The target is proteic killer suppression protein: MIVVIKNKKLEKIINDRNKLIRKYGPENAKLIIRRLNELKAADSLGIIVEYRIGRCHSLSGDLNGKYALDLDHPDRLIIKPVFEANTDFSKLDLYEVKEVIIEEVKDYHD

The starting antibody Fv, numbered sequentially along each chain, is: VH: EVQLVESGGGLVQPGGSLRLSCAASGYTFSRFAIHWVRQAPGKGLEWIGGIIPVGGTPIFSPKFKGRFTISADTSKNTAYLQMNSLRAEDTAVYYCARRYNEYPLDYWGQGTLVTVSS VL: DIQMTQSPSSLSASVGDRVTITCRASSSIYDSFLHWYQQKPGKAPKLLIYSASSLQSGVPSRFSGSRSGTDFTLTISSLQPEDFATYYCQQDYQPFTFGQGTKVEIK

In silico complex, binder last:
């Protein structure tokens, strides 16, 4: 599916292996690249979630409507599905989500 | 009403093959994964694998990879479990169940019995 | 692979009793990966609780789920005669695994 990176700063870091390793460390750099490749190879977000690729799961609270994929613990790759602004998330068919936004790398805990 | 109906169970000799069917109705078949779960007599539940009917590659428990295959036919609203090289320990009731994304196995068939015996 | 260990394997209780069943994961899992099922003799499993604590539609409110660390708990606040069954936890990271089951018998 289509994978878009939220902002130019993050995109430059992700697209430069040395910057990526320097910012996030070597294990996270390896895992970020793996997650991007897995997302690009999947036909939809539904496949990522159904097969638990990267232990993918939906988030709640102030991150409602976003998803997390595992990086090197405790870090997560936060992604957002591309949808129409008024779409009720509970009615979204994830097998029809063909584009995601890479939002951030975050130290996620409940 | 959502229904899943397994069929194709029966008696088979060791080393034999059998194909089970899971006929789905009452919902949009292409929007849900189908998973296969078995239960040996007097034992617990054991996951075999699953498939997303459209655009999905089957997933399997490592235990069954290579002997069992899973497929779906969206024109018939049916999923299949092909079992090869059957052994006595494969004797069980075989269930199909549906799953939507993160949701668990919310609807199950009634199961079909497979007996592997000489 | 993540193993799910249920305890107890069986129990006997009276109508009205509070029943607690524990399921322990061999490694940390997210709440969204843990589900509970009820199975009556000769029947298919039925979903009770999903994502550790969310009650499935049509399930009586006497059923509840919670977690502490890698220990997940199913509670029946006031056991009813129709609650005679075997209960399974399940985690849905690959490969999906079930607990061994807990048989609940009514005195």
């Amino acid at each position: 599916m289509i994978v878009v990176i939220k902002n130019k700063k993050l995109e430059k870091i992700i697209n430069d292996r040395n910057k990526l390793i320097r910012k996030y460390g070597p294990e996270n750099a390896k895992l970020i690249i793996r997650r991007l490749n897995e997302l690009k190879a999947a036909d939809s977000l539904g496949i990522i979630v159904e097969y638990r690729i990267g232990r993918c799961h939906s988030l709640s609270g102030d991150l409602n409507g976003k998803y997390a994929l595992d990086l090197d613990h405790p870090d997560r790759l936060i992604i957002k599905p591309v949808f129409e602004a008024n779409t009720d998330f509970s009615k979204l068919d994830l097998y029809e989500v063909k584009e995601v936004i890479i939002e951030e790398v975050k130290d996620y805990h409940d | 009403e959502v229904q899943l109906v397994e069929s194709g169970g029966g008696l088979v000799q060791p080393g034999g093959s059998l194909r089970l069917s899971c006929a789905a109705s009452g919902y949009t078949f292409s929007r849900f994964a189908i998973h296969w779960v078995r239960q040996a007599p007097g034992k617990g539940l054991e996951w075999i694998g699953g498939i997303i009917p459209v655009g999905g590659t089957p997933i399997f428990s490592p235990k069954f990879k290579g002997r069992f295959t899973i497929s779906a036919d969206t024109s018939k609203n049916t999923a299949y479990l092909q079992m090869n090289s059957l052994r006595a320990e494969d004797t069980a009731v075989y269930y199909c169940a549906r799953r939507y994304n993160e949701y668990p196995l919310d609807y199950w068939g009634q199961g079909t019995l497979v007996t592997v015996s000489s | 692979d993540i193993q799910m260990t249920q305890s107890p394997s069986s129990l006997s209780a009276s109508v009205g009793d509070r029943v607690t069943i524990t399921c322990r994961a061999s490694s940390s899992i997210y709440d969204s990966f843990l589900h509970w099922y009820q199975q009556k003799p000769g029947k298919a499993p039925k979903l009770l609780i999903y994502s550790a604590s969310s009650l499935q539609s049509g399930v009586p409110s006497r059923f509840s789920g919670s977690r502490s660390g890698t220990d997940f708990t199913l509670t029946i606040s006031s056991l009813q005669p129709e609650d005679f069954a075997t209960y399974y936890c399940q985690q849905d990271y690959q490969p999906f695994t079930f607990g061994q089951g807990t048989k609940v018998e009514i005195k």

All structures and binding effects described here come from computer prediction rather than laboratory measurement.

## Trial 1

VH Ile52 rests against target Ile47, Glu50, Tyr51 and Tyr95. Is p.Ile52Met predicted to be good or bad for binding?

Bad, so the starting design remains the incumbent, the best so far. Methionine keeps only the Ile47 and Tyr95 contacts, suggesting that its longer chain fits poorly beside Glu50 and Tyr51.

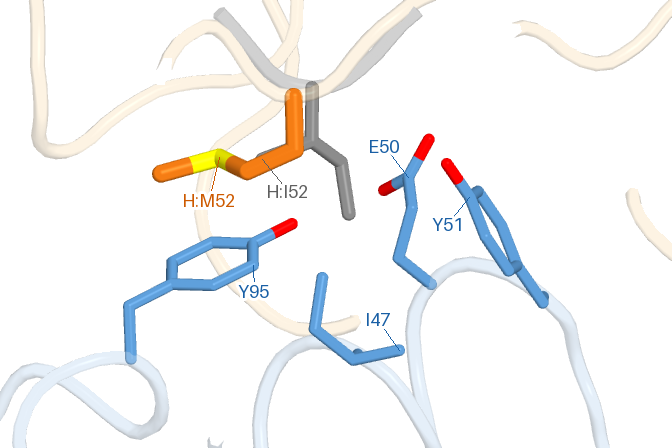
VH p.Ile52Met, with the old side chain gray, the new one orange, and target Ile47, Glu50, Tyr51 and Tyr95 blue. Only one of the repeated predictions is pictured each time, with dashes for its possible hydrogen bonds; a bond that most other predictions lack is treated as absent in the text.

## Trial 2

Is predicted binding lower or higher after VH p.Ile52Ala shortens that same isoleucine?

Higher, and the mutation is kept. Alanine still touches target Tyr51 and Tyr95, its backbone hydrogen-bonds to Tyr51, and VH Pro53 now meets Tyr95. A small side chain probably lets the loop settle closer.

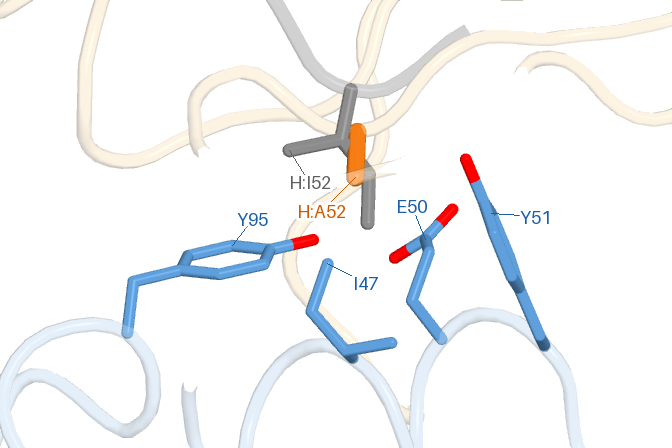
VH p.Ile52Ala with target Ile47, Glu50, Tyr51 and Tyr95.

## Trial 3

VH Asn101 touches target Val49 and Leu94, and its backbone hydrogen-bonds to Glu50. Should p.Asn101Phe be considered a gain-of-binding variant?

Yes, it is predicted to gain binding and joins the incumbent. Phenylalanine keeps the backbone bond and lies against Gly46, Asp93, Leu94 and Tyr95. This largely nonpolar patch likely suits a ring better than a polar amide.

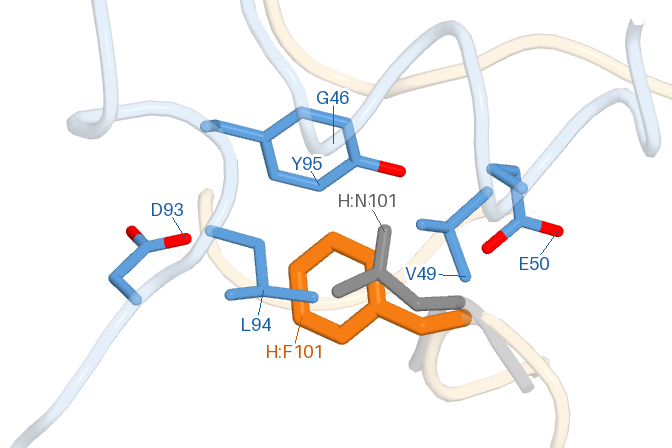
VH p.Asn101Phe with target Gly46, Glu50, Leu94 and Tyr95.

## Trial 4

VH Ala52 contacts target Tyr51 and Tyr95. In the model, does the reversion p.Ala52Ile tighten or loosen the complex?

It loosens it greatly. Isoleucine regains Ile47 and Glu50, but the backbone bond to Tyr51 disappears, as does the contact between VH Pro53 and Tyr95. Close backbone approach seems worth more here than side-chain bulk.

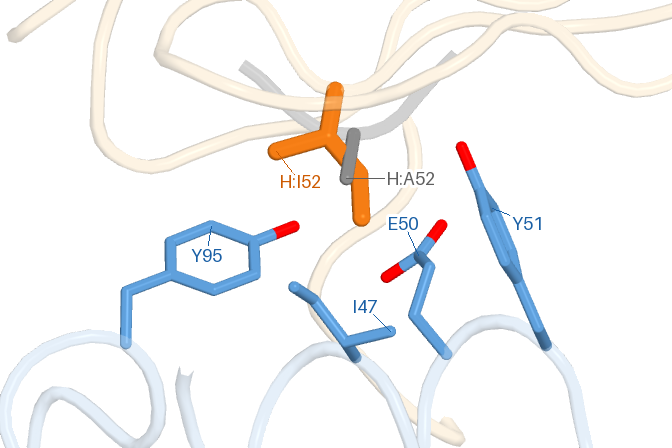
VH p.Ala52Ile with target Ile47, Glu50, Tyr51 and Tyr95.

## Trial 5

VH Arg99 forms a salt bridge with target Glu50, close to the like-charged target Arg52. Is p.Arg99Tyr good or bad for predicted binding?

Very bad. The variant cannot be placed reliably on the target, so its contacts are unknown. A neutral ring cannot supply the salt bridge, which may explain the loss.

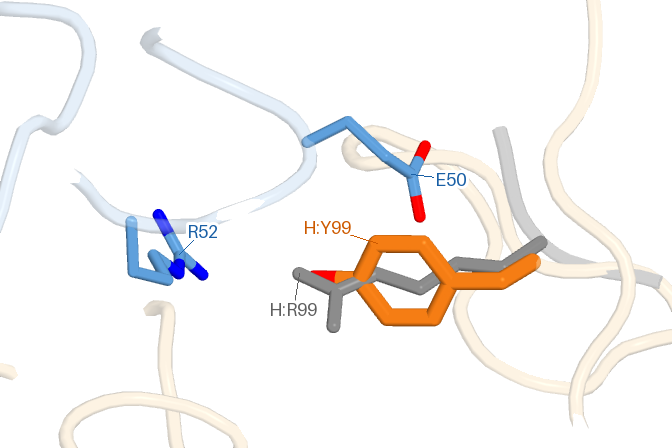
VH p.Arg99Tyr laid onto the earlier design's pose, with target Glu50 and Arg52.

## Trial 6

VH Tyr100 hydrogen-bonds to the backbone of target Leu92. Is computed binding lower or higher after p.Tyr100His?

Lower. Histidine loses that bond and only grazes target Glu50. It is probably too short to reach where the tyrosine hydroxyl does.

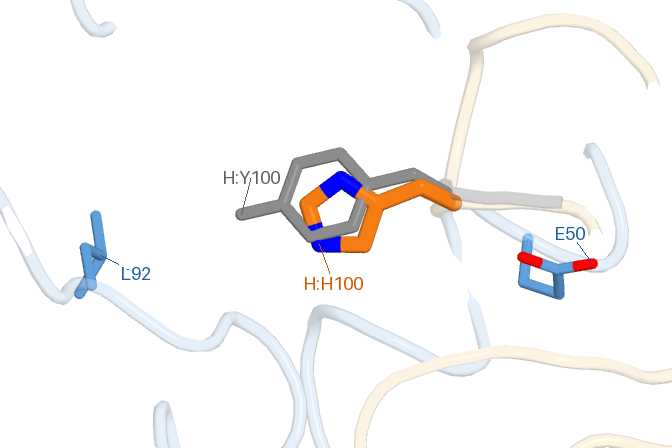
VH p.Tyr100His with target Glu50 and Leu92.

## Trial 7

VH Phe101 covers target Gly46, Asp93, Leu94 and Tyr95, with a backbone bond to Glu50. Is p.Phe101Ile a gain-of-binding variant?

No, it shows a large predicted loss. Isoleucine touches Val49, Leu94 and Tyr95 but gives up Gly46, Asp93 and the bond. VH Glu102 gains contact with target His57 while losing its own backbone bond to Arg52. Branching next to the backbone may disturb this loop.

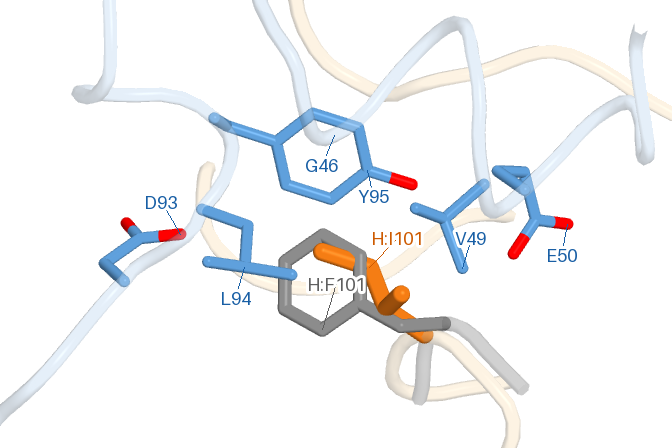
VH p.Phe101Ile with target Gly46, Val49, Glu50, Leu94 and Tyr95.

## Trial 8

VH Arg99 pairs with target Glu50. Does p.Arg99Lys tighten or loosen the modelled complex?

Neither, and the incumbent keeps arginine. Lysine preserves the salt bridge while some surrounding contacts shift. Taken with the tyrosine result, this suggests that positive charge is what the position needs.

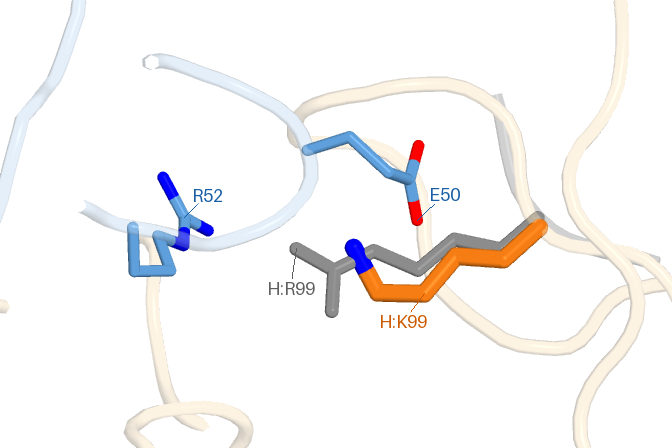
VH p.Arg99Lys with target Glu50 and Arg52.

## Trial 9

VL Phe33 lies against target Arg52 and Arg55. Is p.Phe33Trp expected to be good or bad for binding?

Very bad. Tryptophan touches both arginines, but VL Tyr30 loses its packing against target Arg55 and Arg76, and VL Ser32 its backbone bond to Arg52. Despite new VH contacts, the larger ring seems to do harm by displacing its neighbours.

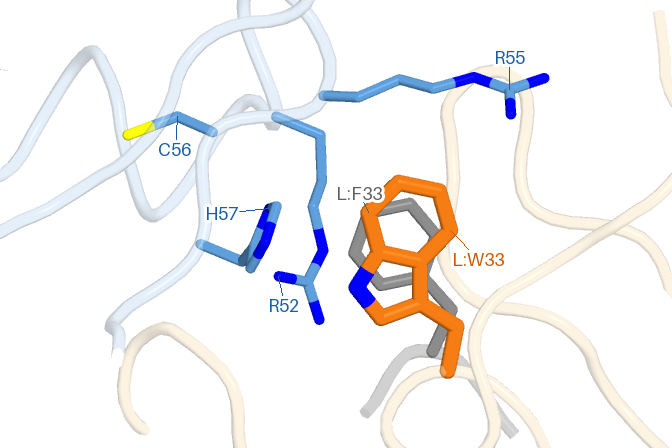
VL p.Phe33Trp with target Arg52, Arg55, Cys56 and His57.

## Trial 10

VL Tyr30 touches target Arg55 and His57 and hydrogen-bonds to Asp70 and Arg76. Is predicted binding lower or higher after p.Tyr30Leu?

Essentially the same, so tyrosine stays. Leucine retains only His57, and other contacts are both lost and gained. The contacts do not readily explain why giving up so much costs so little.

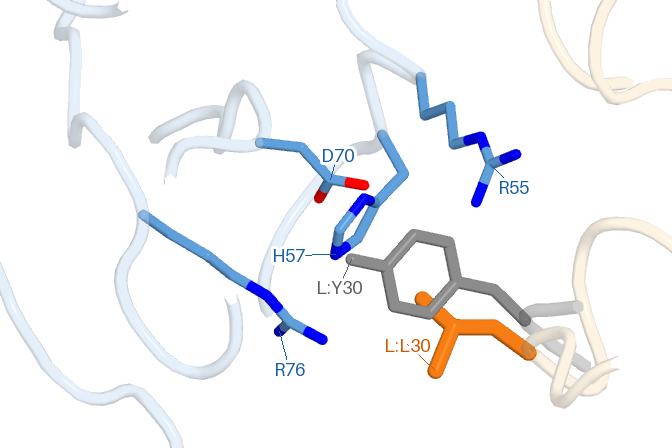
VL p.Tyr30Leu with target Arg55, His57, Asp70 and Arg76.

## Trial 11

VH Phe101 occupies the patch around target Gly46, Leu94 and Tyr95. Does p.Phe101Leu count as a gain-of-binding variant?

No, the predicted effect is neutral, and phenylalanine stays. Leucine holds those contacts and the backbone bond to target Glu50. An aromatic ring appears unnecessary if the hydrophobic side chain branches farther out than isoleucine does.

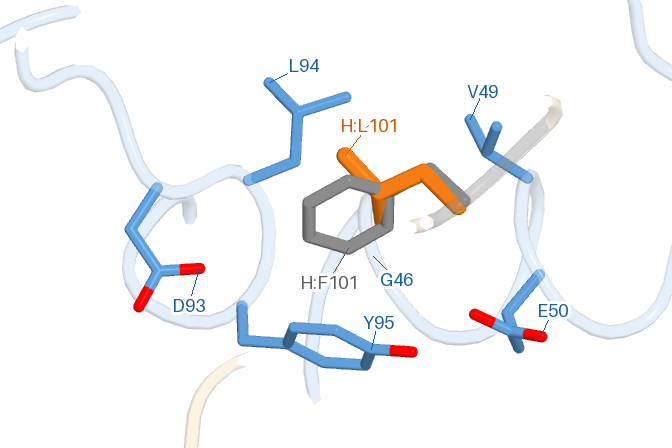
VH p.Phe101Leu with target Gly46, Glu50, Leu94 and Tyr95.

## Trial 12

VL Ile29 only brushes target Arg55. In the model, does p.Ile29Lys tighten or loosen the complex?

It loosens it. Lysine scarcely reaches target Asp72 and His73. Among several distant shifts, VH Tyr100 loses its bond to target Leu92. Isoleucine may help shape its own loop, though the contacts leave the cause unclear.

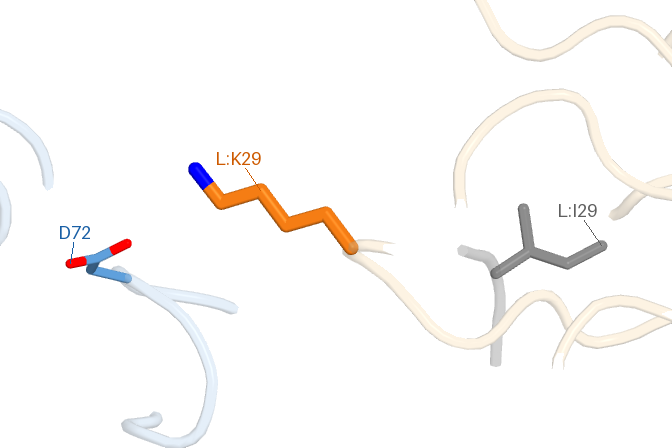
VL p.Ile29Lys near target Asp72, with the old binder laid onto the new pose.

## Trial 13

VL Tyr93 leans on target Arg52 and Arg55. Is p.Tyr93Ala good or bad for computed binding?

Good, and this variant becomes the incumbent. Alanine makes only glancing contact with Arg52, so new contacts do not explain the gain. Removing the ring might ease crowding around the arginines.

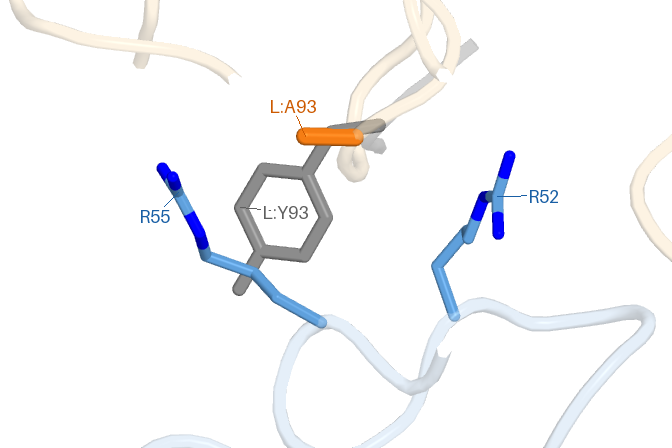
VL p.Tyr93Ala with target Arg52 and Arg55.

## Trial 14

In this incumbent, VH Phe101 touches target Gly46, Leu94 and Tyr95 and bonds to Glu50. Is predicted binding lower or higher after p.Phe101Ile now?

Lower again. Isoleucine trades Gly46 for Val49 and loses the backbone bond, while VH Glu102 and VL Ser32 lose theirs to target Arg52. The repeat supports the idea that its branching fits poorly.

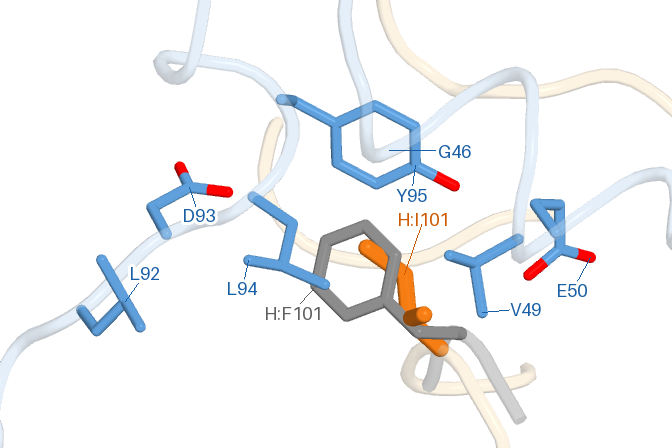
VH p.Phe101Ile with target Gly46, Val49, Glu50, Leu94 and Tyr95.

## Trial 15

VH Ala33 sits against target Glu50. Should p.Ala33Ser be considered a gain-of-binding variant?

No, it is predicted to lose binding, although serine keeps the contact and adds a hydrogen bond. Glu50 already has partners in VH His35 and VH Arg99, so another bond may not repay the cost of stripping water from the hydroxyl.

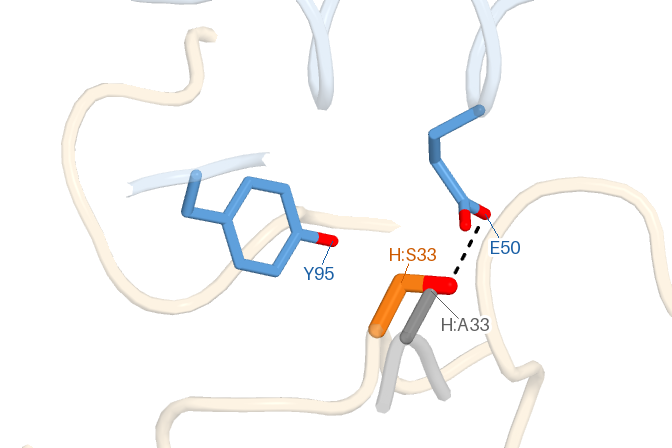
VH p.Ala33Ser with target Glu50 and Tyr95.

## Trial 16

VH Arg31 lightly skims target Asp93 and Tyr95. Does p.Arg31Tyr tighten or loosen the modelled complex?

Neither, and the incumbent stands. Both the tyrosine and VH Phe101 settle against Asp93, but packing there apparently adds little.

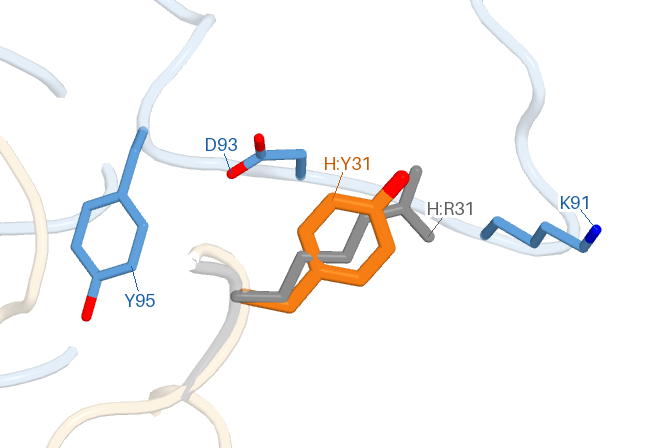
VH p.Arg31Tyr with target Lys91, Asp93 and Tyr95.

## Which design comes out best?

The final incumbent carries VH p.Ile52Ala, VH p.Asn101Phe and VL p.Tyr93Ala. It is predicted to bind far better than the start, with a confidently modelled interface.

Its sequence is: VH: EVQLVESGGGLVQPGGSLRLSCAASGYTFSRFAIHWVRQAPGKGLEWIGGIAPVGGTPIFSPKFKGRFTISADTSKNTAYLQMNSLRAEDTAVYYCARRYFEYPLDYWGQGTLVTVSS VL: DIQMTQSPSSLSASVGDRVTITCRASSSIYDSFLHWYQQKPGKAPKLLIYSASSLQSGVPSRFSGSRSGTDFTLTISSLQPEDFATYYCQQDAQPFTFGQGTKVEIK

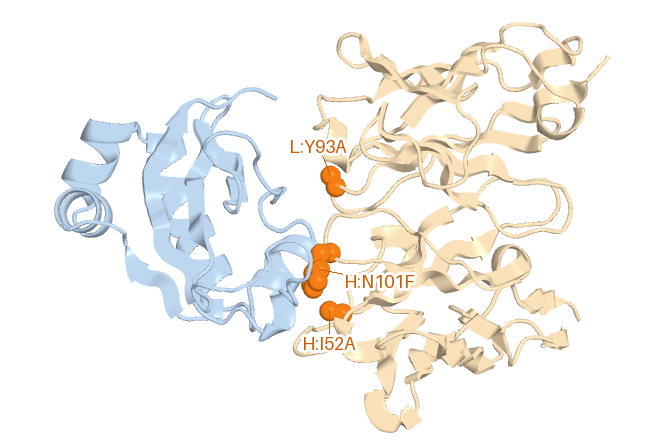
The final complex, with the target pale blue, the binder pale orange and side chains that differ from the start as orange spheres.

## What does this target want from a binder?

The predictions favor complementary charges at the centre: arginine or lysine at VH 99 for target Glu50, with VH Glu102 and VL Asp92 pairing with target Arg52. They favor phenylalanine or leucine at VH 101 for the patch around target Leu94, and alanine at VH 52, where the backbone bonds to target Tyr51. Tyrosine is preferred at VH 100, phenylalanine at VL 33, isoleucine at VL 29, and alanine at VH 33 and VL 93. VH 31 and VL 30 tolerate the replacements tried.

The predictions argue against bulk at VH 52, a larger ring at VL 33, branching near the backbone at VH 101 and loss of charge at VH 99. Overall, they tend to favor side chains that leave backbone hydrogen bonds intact over those that merely add contacts.